Mutating a nanobody against a cold shock domain

An aspartate, one of an adjacent pair in a loop, marked a patch of strands and loops on the target, a cold shock domain-containing protein from Actinomycetota. The binder was a 122-residue nanobody. All structures were predicted, and every binding outcome was computed from them rather than measured.

Target sequence: MTERARGEGVFAGSVVSFDAAAGLGEVLRDDGQRFGFHCIEIADGTRAVEPGTPVTFGLLAKLGRYEAARITRA

Starting nanobody: QVQLVESGGGSAQPGGSLRLSCAVSGSLFRILQLGWFRQAPGKQRELVARIRSKNGTINYADSVKGRFTISRDNGWNTVYLQSNSLKPEDSAVYYCNVMDLDPAAKKAEVYWGQGTQVTVSS

Modelled complex:
């Protein structure tokens, strides 16, 4: 049932926040746009990441918005 | 509150140089990074250069490597962009950017300056 992420391309940015209790964070893409992410999208499996960490990521289409996916420390 | 004030923009000939400055003031907690972004008409904003505070790591956009140099003063009160060998493609509004960590919230606040225009004649 689960379908693959729809966002094409790989973007660069930085982590803005990560709430470990909720498992939710936000990245700032290098064009200045912000995207939320779930900790499951942290590619190395650590499920945690510090604000300021440089990352690359794709986009995952959700109900009327994009979230950051496949977040890789750069 | 935090204020970012850019200066040093203006017109240049191809091959010329400009030095941009950004004065950073206000109640900052712990700067995570300082940087410069730019936006040309009809284009998305893009990173030009950034300094990360943790290890002093500097990143440049490929289009400016070898031509632009980012630096800052010891107190992190001013960030500079020395822009050499300017090309018409460098024409844009240049924005200063600061990411500052609020340690109580474990969240970074992202601040932008008003922008300074750089115009390189074709």
């Amino acid at each position: 049932m689960t379908e693959r992420a729809r966002g094409e391309g790989v973007f660069a940015g930085s982590v803005v926040s990560f709430d470990a209790a909720a498992g939710l964070g936000e990245v700032l893409r290098d064009d200045g746009q912000r995207f939320g992410f779930h900790c499951i999208e942290i590619a190395d499996g650590t499920r945690a990441v510090e604000p300021g960490t440089p990352v690359t990521f794709g986009l995952l289409a959700k109900l009327g918005r994009y979230e950051a996916a496949r977040i890789t420390r750069a | 509150q935090v204020q970012l004030v850019e200066s040093g923009g203006g017109s240049a000939q191809p091959g010329g140089s400009l030095r941009l400055s950004c004065a950073v003031s206000g109640s900052l907690f712990r700067i995570l990074q300082l940087g410069w972004f730019r936006q040309a008409p009809g284009k998305q904003r893009e990173l030009v250069a950034r300094i990360r505070s943790k290890n002093g790591t500097i990143n440049y956009a490929d289009s400016v490597k070898g031509r632009f140099t980012i630096s800052r003063d010891n107190g992190w009160n001013t960030v500079y962009l020395q822009s050499n060998s300017l090309k018409p493609e460098d024409s844009a509004v240049y924005y200063c950017n600061v990411m500052d960590l609020d340690p109580a919230a474990k969240k970074a606040e992202v601040y932008w300056g008003q922008g300074t225009q750089v115009t390189v004649s074709s």

Numbering runs sequentially along each chain, not by an antibody scheme, and mutations always refer to the binder. Each design was made from, and compared with, the best so far, called the incumbent.

The first design introduced R50D and R52A into CDR2 of the starting nanobody, which had no reliable pose from which to read contacts. The variant was predicted to bind more weakly. It too lacked a dependable pose, leaving the decline unexplained.

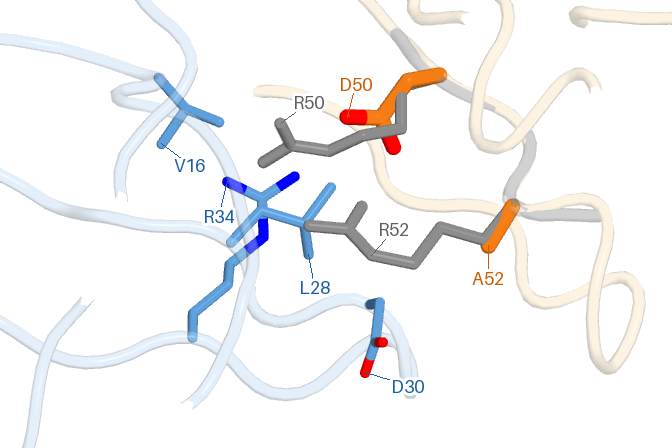
R50D and R52A near target Leu28 and Asp30, with the old binder laid onto the new pose, old side chains gray, new ones orange and target residues blue. Only one of the repeated predictions is pictured each time, with dashes for its possible hydrogen bonds; some don't hold up in repeat predictions, and the text doesn't count them.

The starting binder was next changed by R52Y in CDR2 and P103K in CDR3, neither site having assignable contacts. What followed was a large predicted enhancement, and this design became the incumbent. Binder Tyr52 rested against target Pro54, while Lys103 made no stable contact. Aromatic rings pack well on proline, although the gain belonged to the pair of mutations.

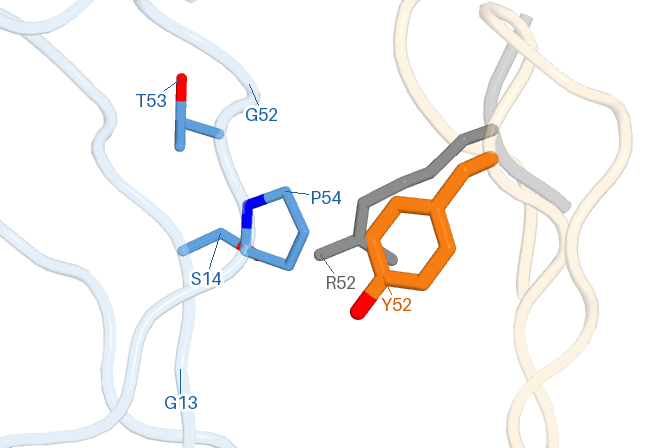
R52Y with target Gly52, Thr53 and Pro54.

R50K altered a salt bridge to target Asp30, and K107Y replaced a CDR3 lysine lying against target Ser17. Modelled in complex, the variant seemed a weaker binder. Yet Lys50 kept the bridge and hydrogen-bonded to target Ser14, Tyr107 still met Ser17, and binder Leu47 gained a backbone hydrogen bond with Asp30. These contacts did not explain the decline.

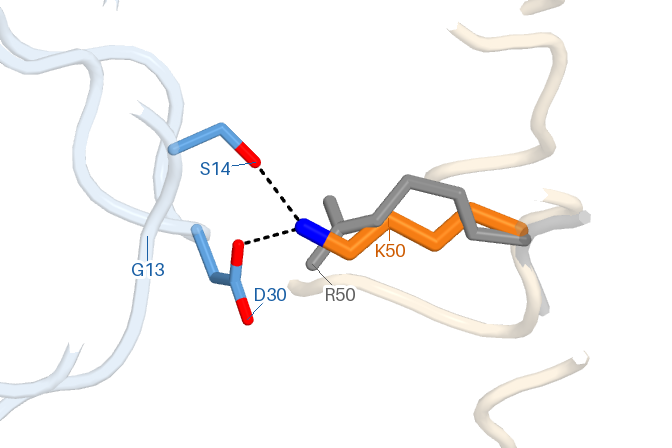
R50K with target Ser14 and Asp30.

L32P replaced a CDR1 leucine resting on target Pro51 and Gly52, and V110A shortened a CDR3 valine contacting target Leu28. Against the incumbent, predicted binding was far weaker. No reliable pose remained, possibly because nonpolar packing was lost or proline constrained the loop.

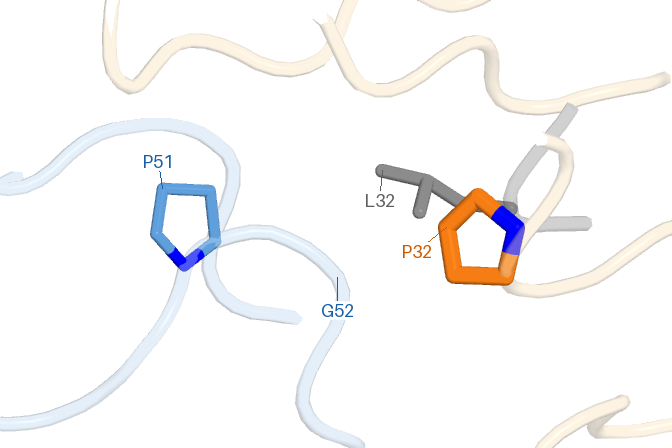
L32P with target Pro51 and Gly52.

R50I removed the charge paired with target Asp30, while L101N made polar a CDR3 residue touching target Pro51. A large predicted impairment followed. The binder could not be placed with confidence, perhaps because isoleucine cannot form a salt bridge and asparagine suits a proline surface poorly.

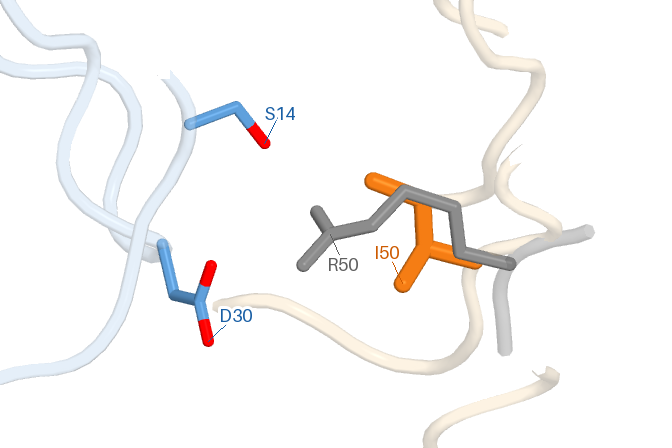
R50I with target Ser14 and Asp30.

L32K put a charge at the contact with target Pro51 and Gly52, and K107R changed the residue against target Ser17. The modelled variant appeared to bind less well. Lys32 only grazed Gly52, and Arg107 lay near the target's positively charged Arg34. Lost packing and repulsion were both plausible causes.

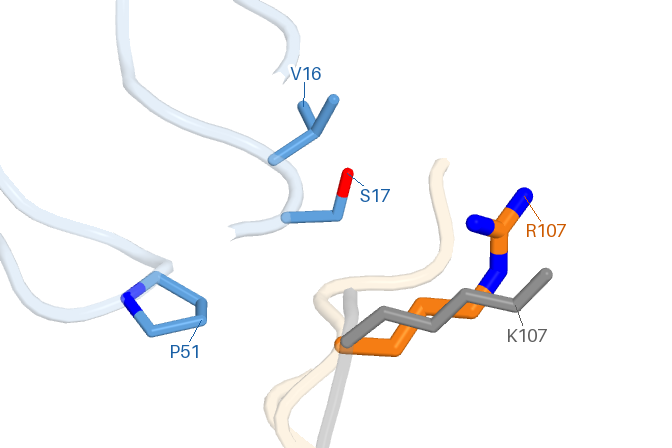
K107R with target Val16 and Ser17.

R50N and K107L neutralized the residues contacting target Asp30 and Ser17, respectively. The variant was predicted to bind far more weakly than the incumbent. Its pose was uncertain, consistent with a need for charge opposite Asp30, although neither mutation was isolated.

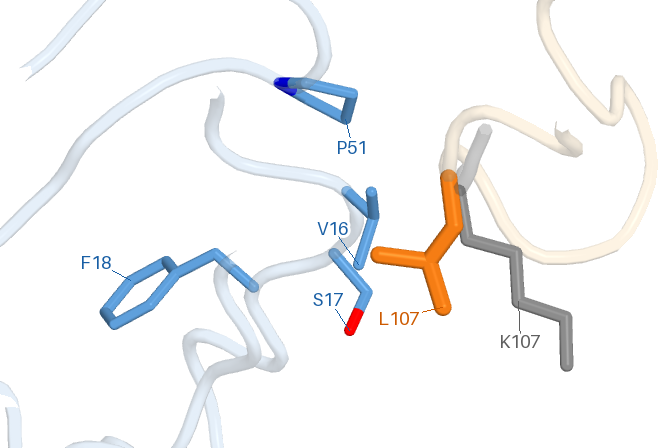
K107L near target Val16 and Ser17, with the variant laid onto the earlier design's pose.

K107L was then paired with L101Y, changing the contacts with target Ser17 and Pro51. The predicted effect was impairment. Tyr101 still packed against Pro51, but Leu107 only brushed target Val16 and Ser17, perhaps for lack of reach. The pose survived Leu107 here, pointing to R50N as a contributor to its loss in the preceding design.

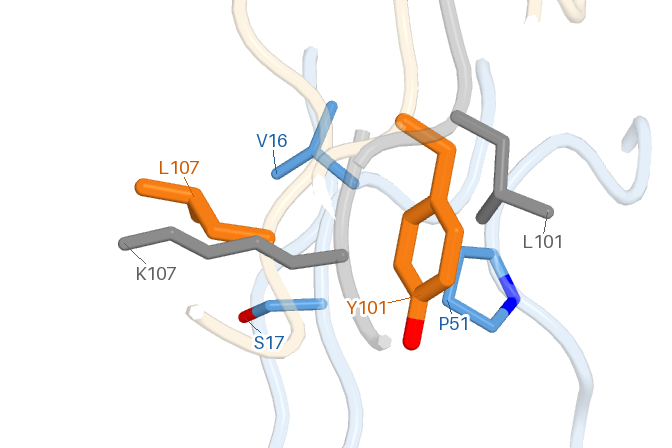
K107L and L101Y with target Val16, Ser17 and Pro51.

R50S and Y52M replaced the CDR2 residues that engaged target Asp30 and Pro54. In the model, this variant was a much weaker binder. It had no trustworthy pose; serine cannot supply arginine's charge, and flexible methionine may have substituted poorly for a ring.

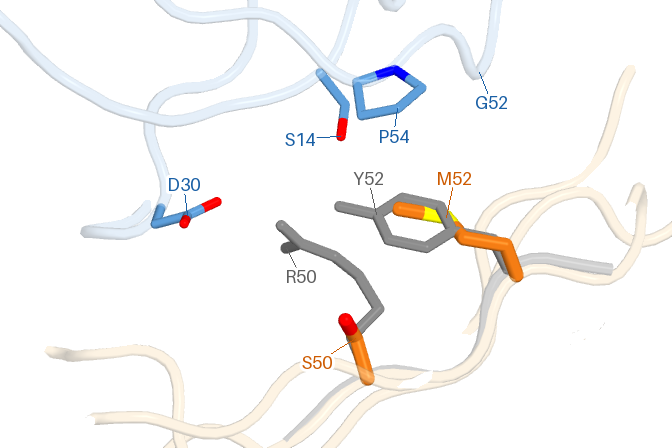
R50S and Y52M near target Asp30 and Pro54, with the variant laid onto the earlier design's pose.

L32I reshaped the contact with target Pro51 and Gly52. It came with A108T, at a CDR3 alanine that packed against target Val16 and shared a backbone hydrogen bond with it. Predicted binding fell far below the incumbent's, and no convincing pose emerged. Both new side chains branch close to the backbone and may have crowded a close fit.

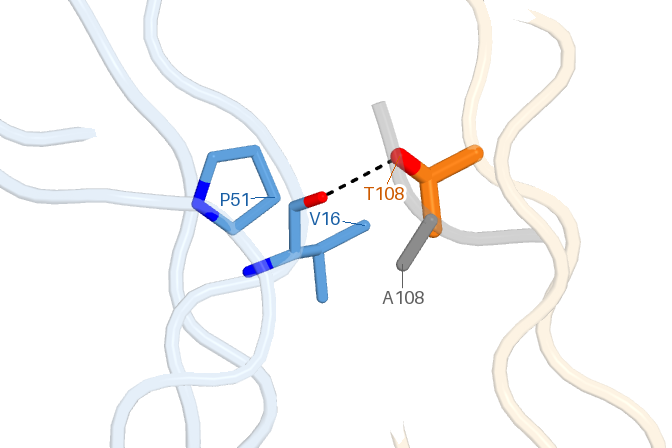
A108T with target Val16 and Pro51.

Q33S shortened a CDR1 glutamine that hydrogen-bonded to target Ser14 and the Gly52 backbone, while A108M enlarged the residue against target Val16. A large predicted impairment resulted, with no dependable placement. Serine may have been too short to reach those partners, or methionine too bulky for the backbone pairing.

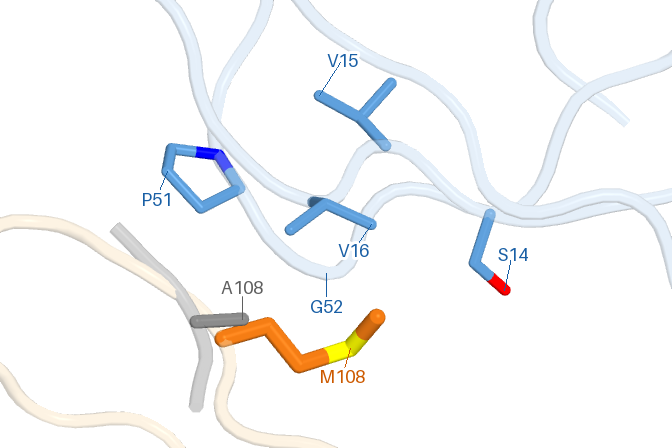
A108M with target Ser14, Val15 and Val16.

L32F and A108L added bulk against the target's Pro51–Gly52 segment and Val16, respectively. The modelled variant seemed a far weaker binder and had no settled pose. Every enlargement of Ala108 had now fared this way, suggesting limited room, though each came with another mutation.

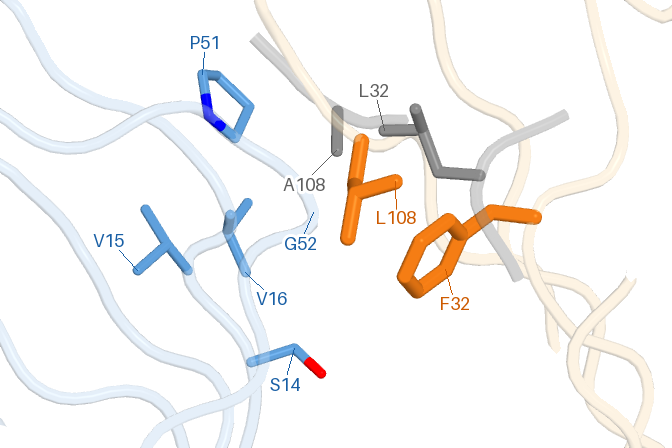
L32F and A108L with target Val16, Pro51 and Gly52.

Y52R restored arginine opposite target Pro54, alongside A105K at a CDR3 position without lasting contacts. The variant was predicted to bind less tightly than the incumbent. Arg52 touched Pro54 and hydrogen-bonded to target Ser14, and Lys105 remained unengaged. Binder Gln33 lost its bond to the target's Gly52 backbone, which may have contributed. Tyrosine was evidently not essential for a pose.

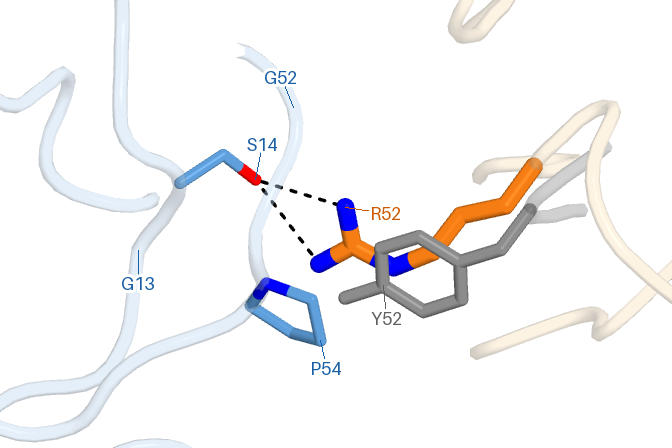
Y52R with target Ser14, Gly52 and Pro54.

Q33E charged the glutamine bonded to target Ser14 and Gly52, and Y52F removed the hydroxyl from the ring on target Pro54. What followed was a large predicted impairment, with no credible pose. Glutamate lacks glutamine's hydrogen-bond donor, a possible cause, but the missing hydroxyl could also have mattered.

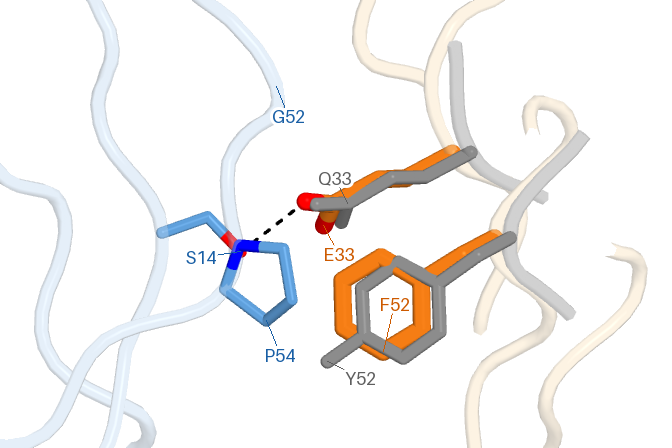
Q33E and Y52F with target Ser14, Gly52 and Pro54.

F29S changed a CDR1 residue with no persistent contact, and K107R again replaced the lysine against target Ser17. Modelled with the target, the variant seemed a far stronger binder and became the incumbent. Arg107 lay along target Val16 and Ser17 and formed a salt bridge with Glu26, despite nearby Arg34, while Ser29 stayed unengaged. Binder Arg50 gained contact with target Pro54, and Tyr52 packed against target Gly52 and hydrogen-bonded to Thr53, though Leu101 left target Pro51. The new bridge plausibly helped, but K107R had not formed it alongside L32K, and F29S may have acted indirectly.

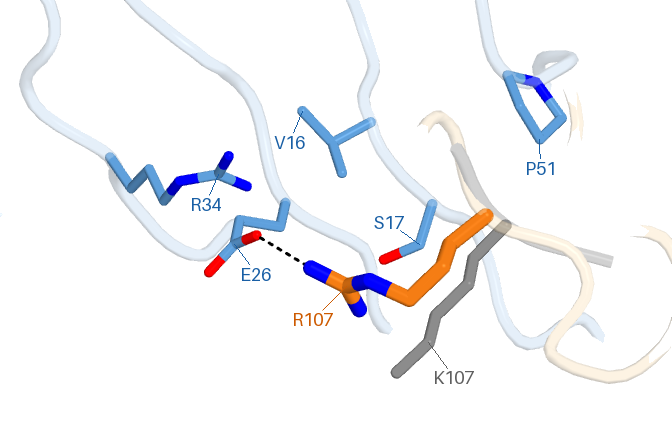
K107R with target Val16, Ser17, Glu26 and Arg34.

R50S and Y52M were repeated on this incumbent, where Arg50 contacted target Ser14, Asp30 and Pro54, and Tyr52 covered target Gly52 through Pro54. Predicted binding was far weaker, and the pose again became unreliable. Arg107 apparently could not compensate for the CDR2 losses.

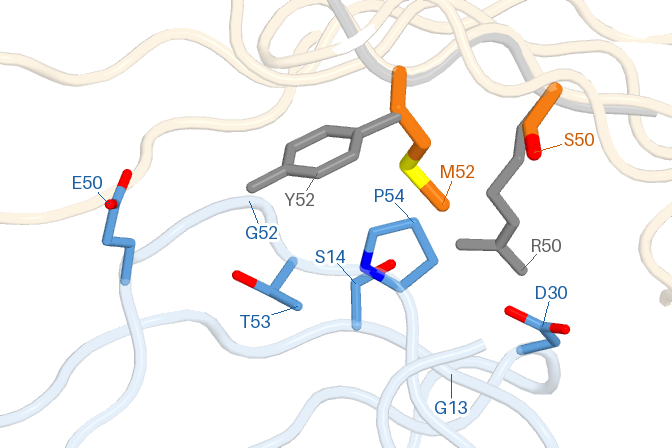
R50S and Y52M near target Ser14, Asp30, Thr53 and Pro54, with the variant laid onto the earlier design's pose.

Y52V shrank the residue spanning target Gly52 through Pro54, and K54Y replaced a CDR2 lysine salt-bridged to target Glu50. The predicted result was impairment. Val52 retained only the Pro54 contact, and Tyr54 found no steady partner. Reduced coverage and the lost charge pair were likely reasons.

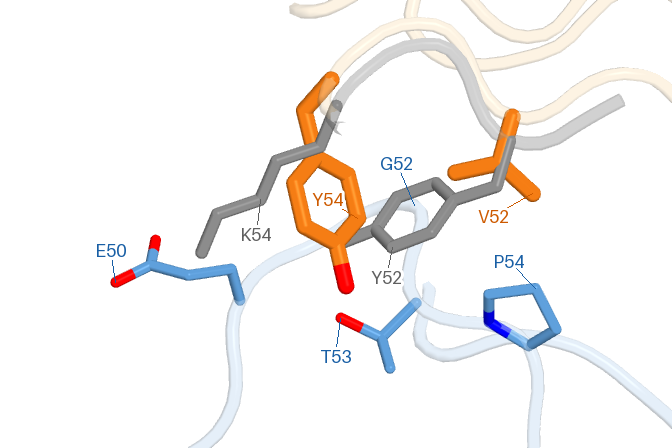
Y52V and K54Y with target Glu50, Thr53 and Pro54.

The best design overall carried F29S, R52Y, P103K and K107R. It was predicted to bind far better than the starting nanobody, with moderate confidence in its interface.

Final nanobody: QVQLVESGGGSAQPGGSLRLSCAVSGSLSRILQLGWFRQAPGKQRELVARIYSKNGTINYADSVKGRFTISRDNGWNTVYLQSNSLKPEDSAVYYCNVMDLDKAAKRAEVYWGQGTQVTVSS

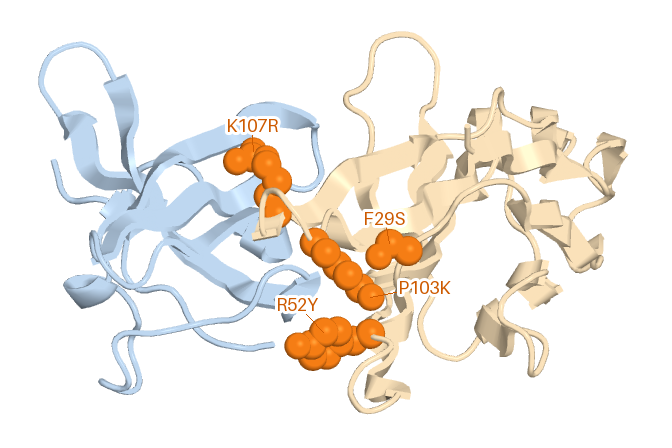
The whole final complex, with the target pale blue, the binder pale orange and side chains that differ from the start as orange spheres.

The predictions favored long, positive binder side chains facing the target's acidic residues: Arg50 at Asp30, Lys54 at Glu50 and Arg107 at Glu26. They also favored binder Tyr52 across target Gly52 to Pro54, and a neutral amide at binder Gln33 to bond with target Ser14 and the Gly52 backbone. Close packing came from binder Leu32 on target Pro51 and Gly52, Val110 on Leu28, Met99 on Ser14, and a small Ala108 whose backbone paired with Val16. The binder's framework residues Phe37, Gln44 and Leu47 rested against the target's Asp30–Asp31 loop.

Because mutations always came in pairs, these preferences remained inferences. The predictions argued for avoiding an uncharged residue at binder position 50, added bulk at 108, and replacement of Leu32, Gln33 or Tyr52.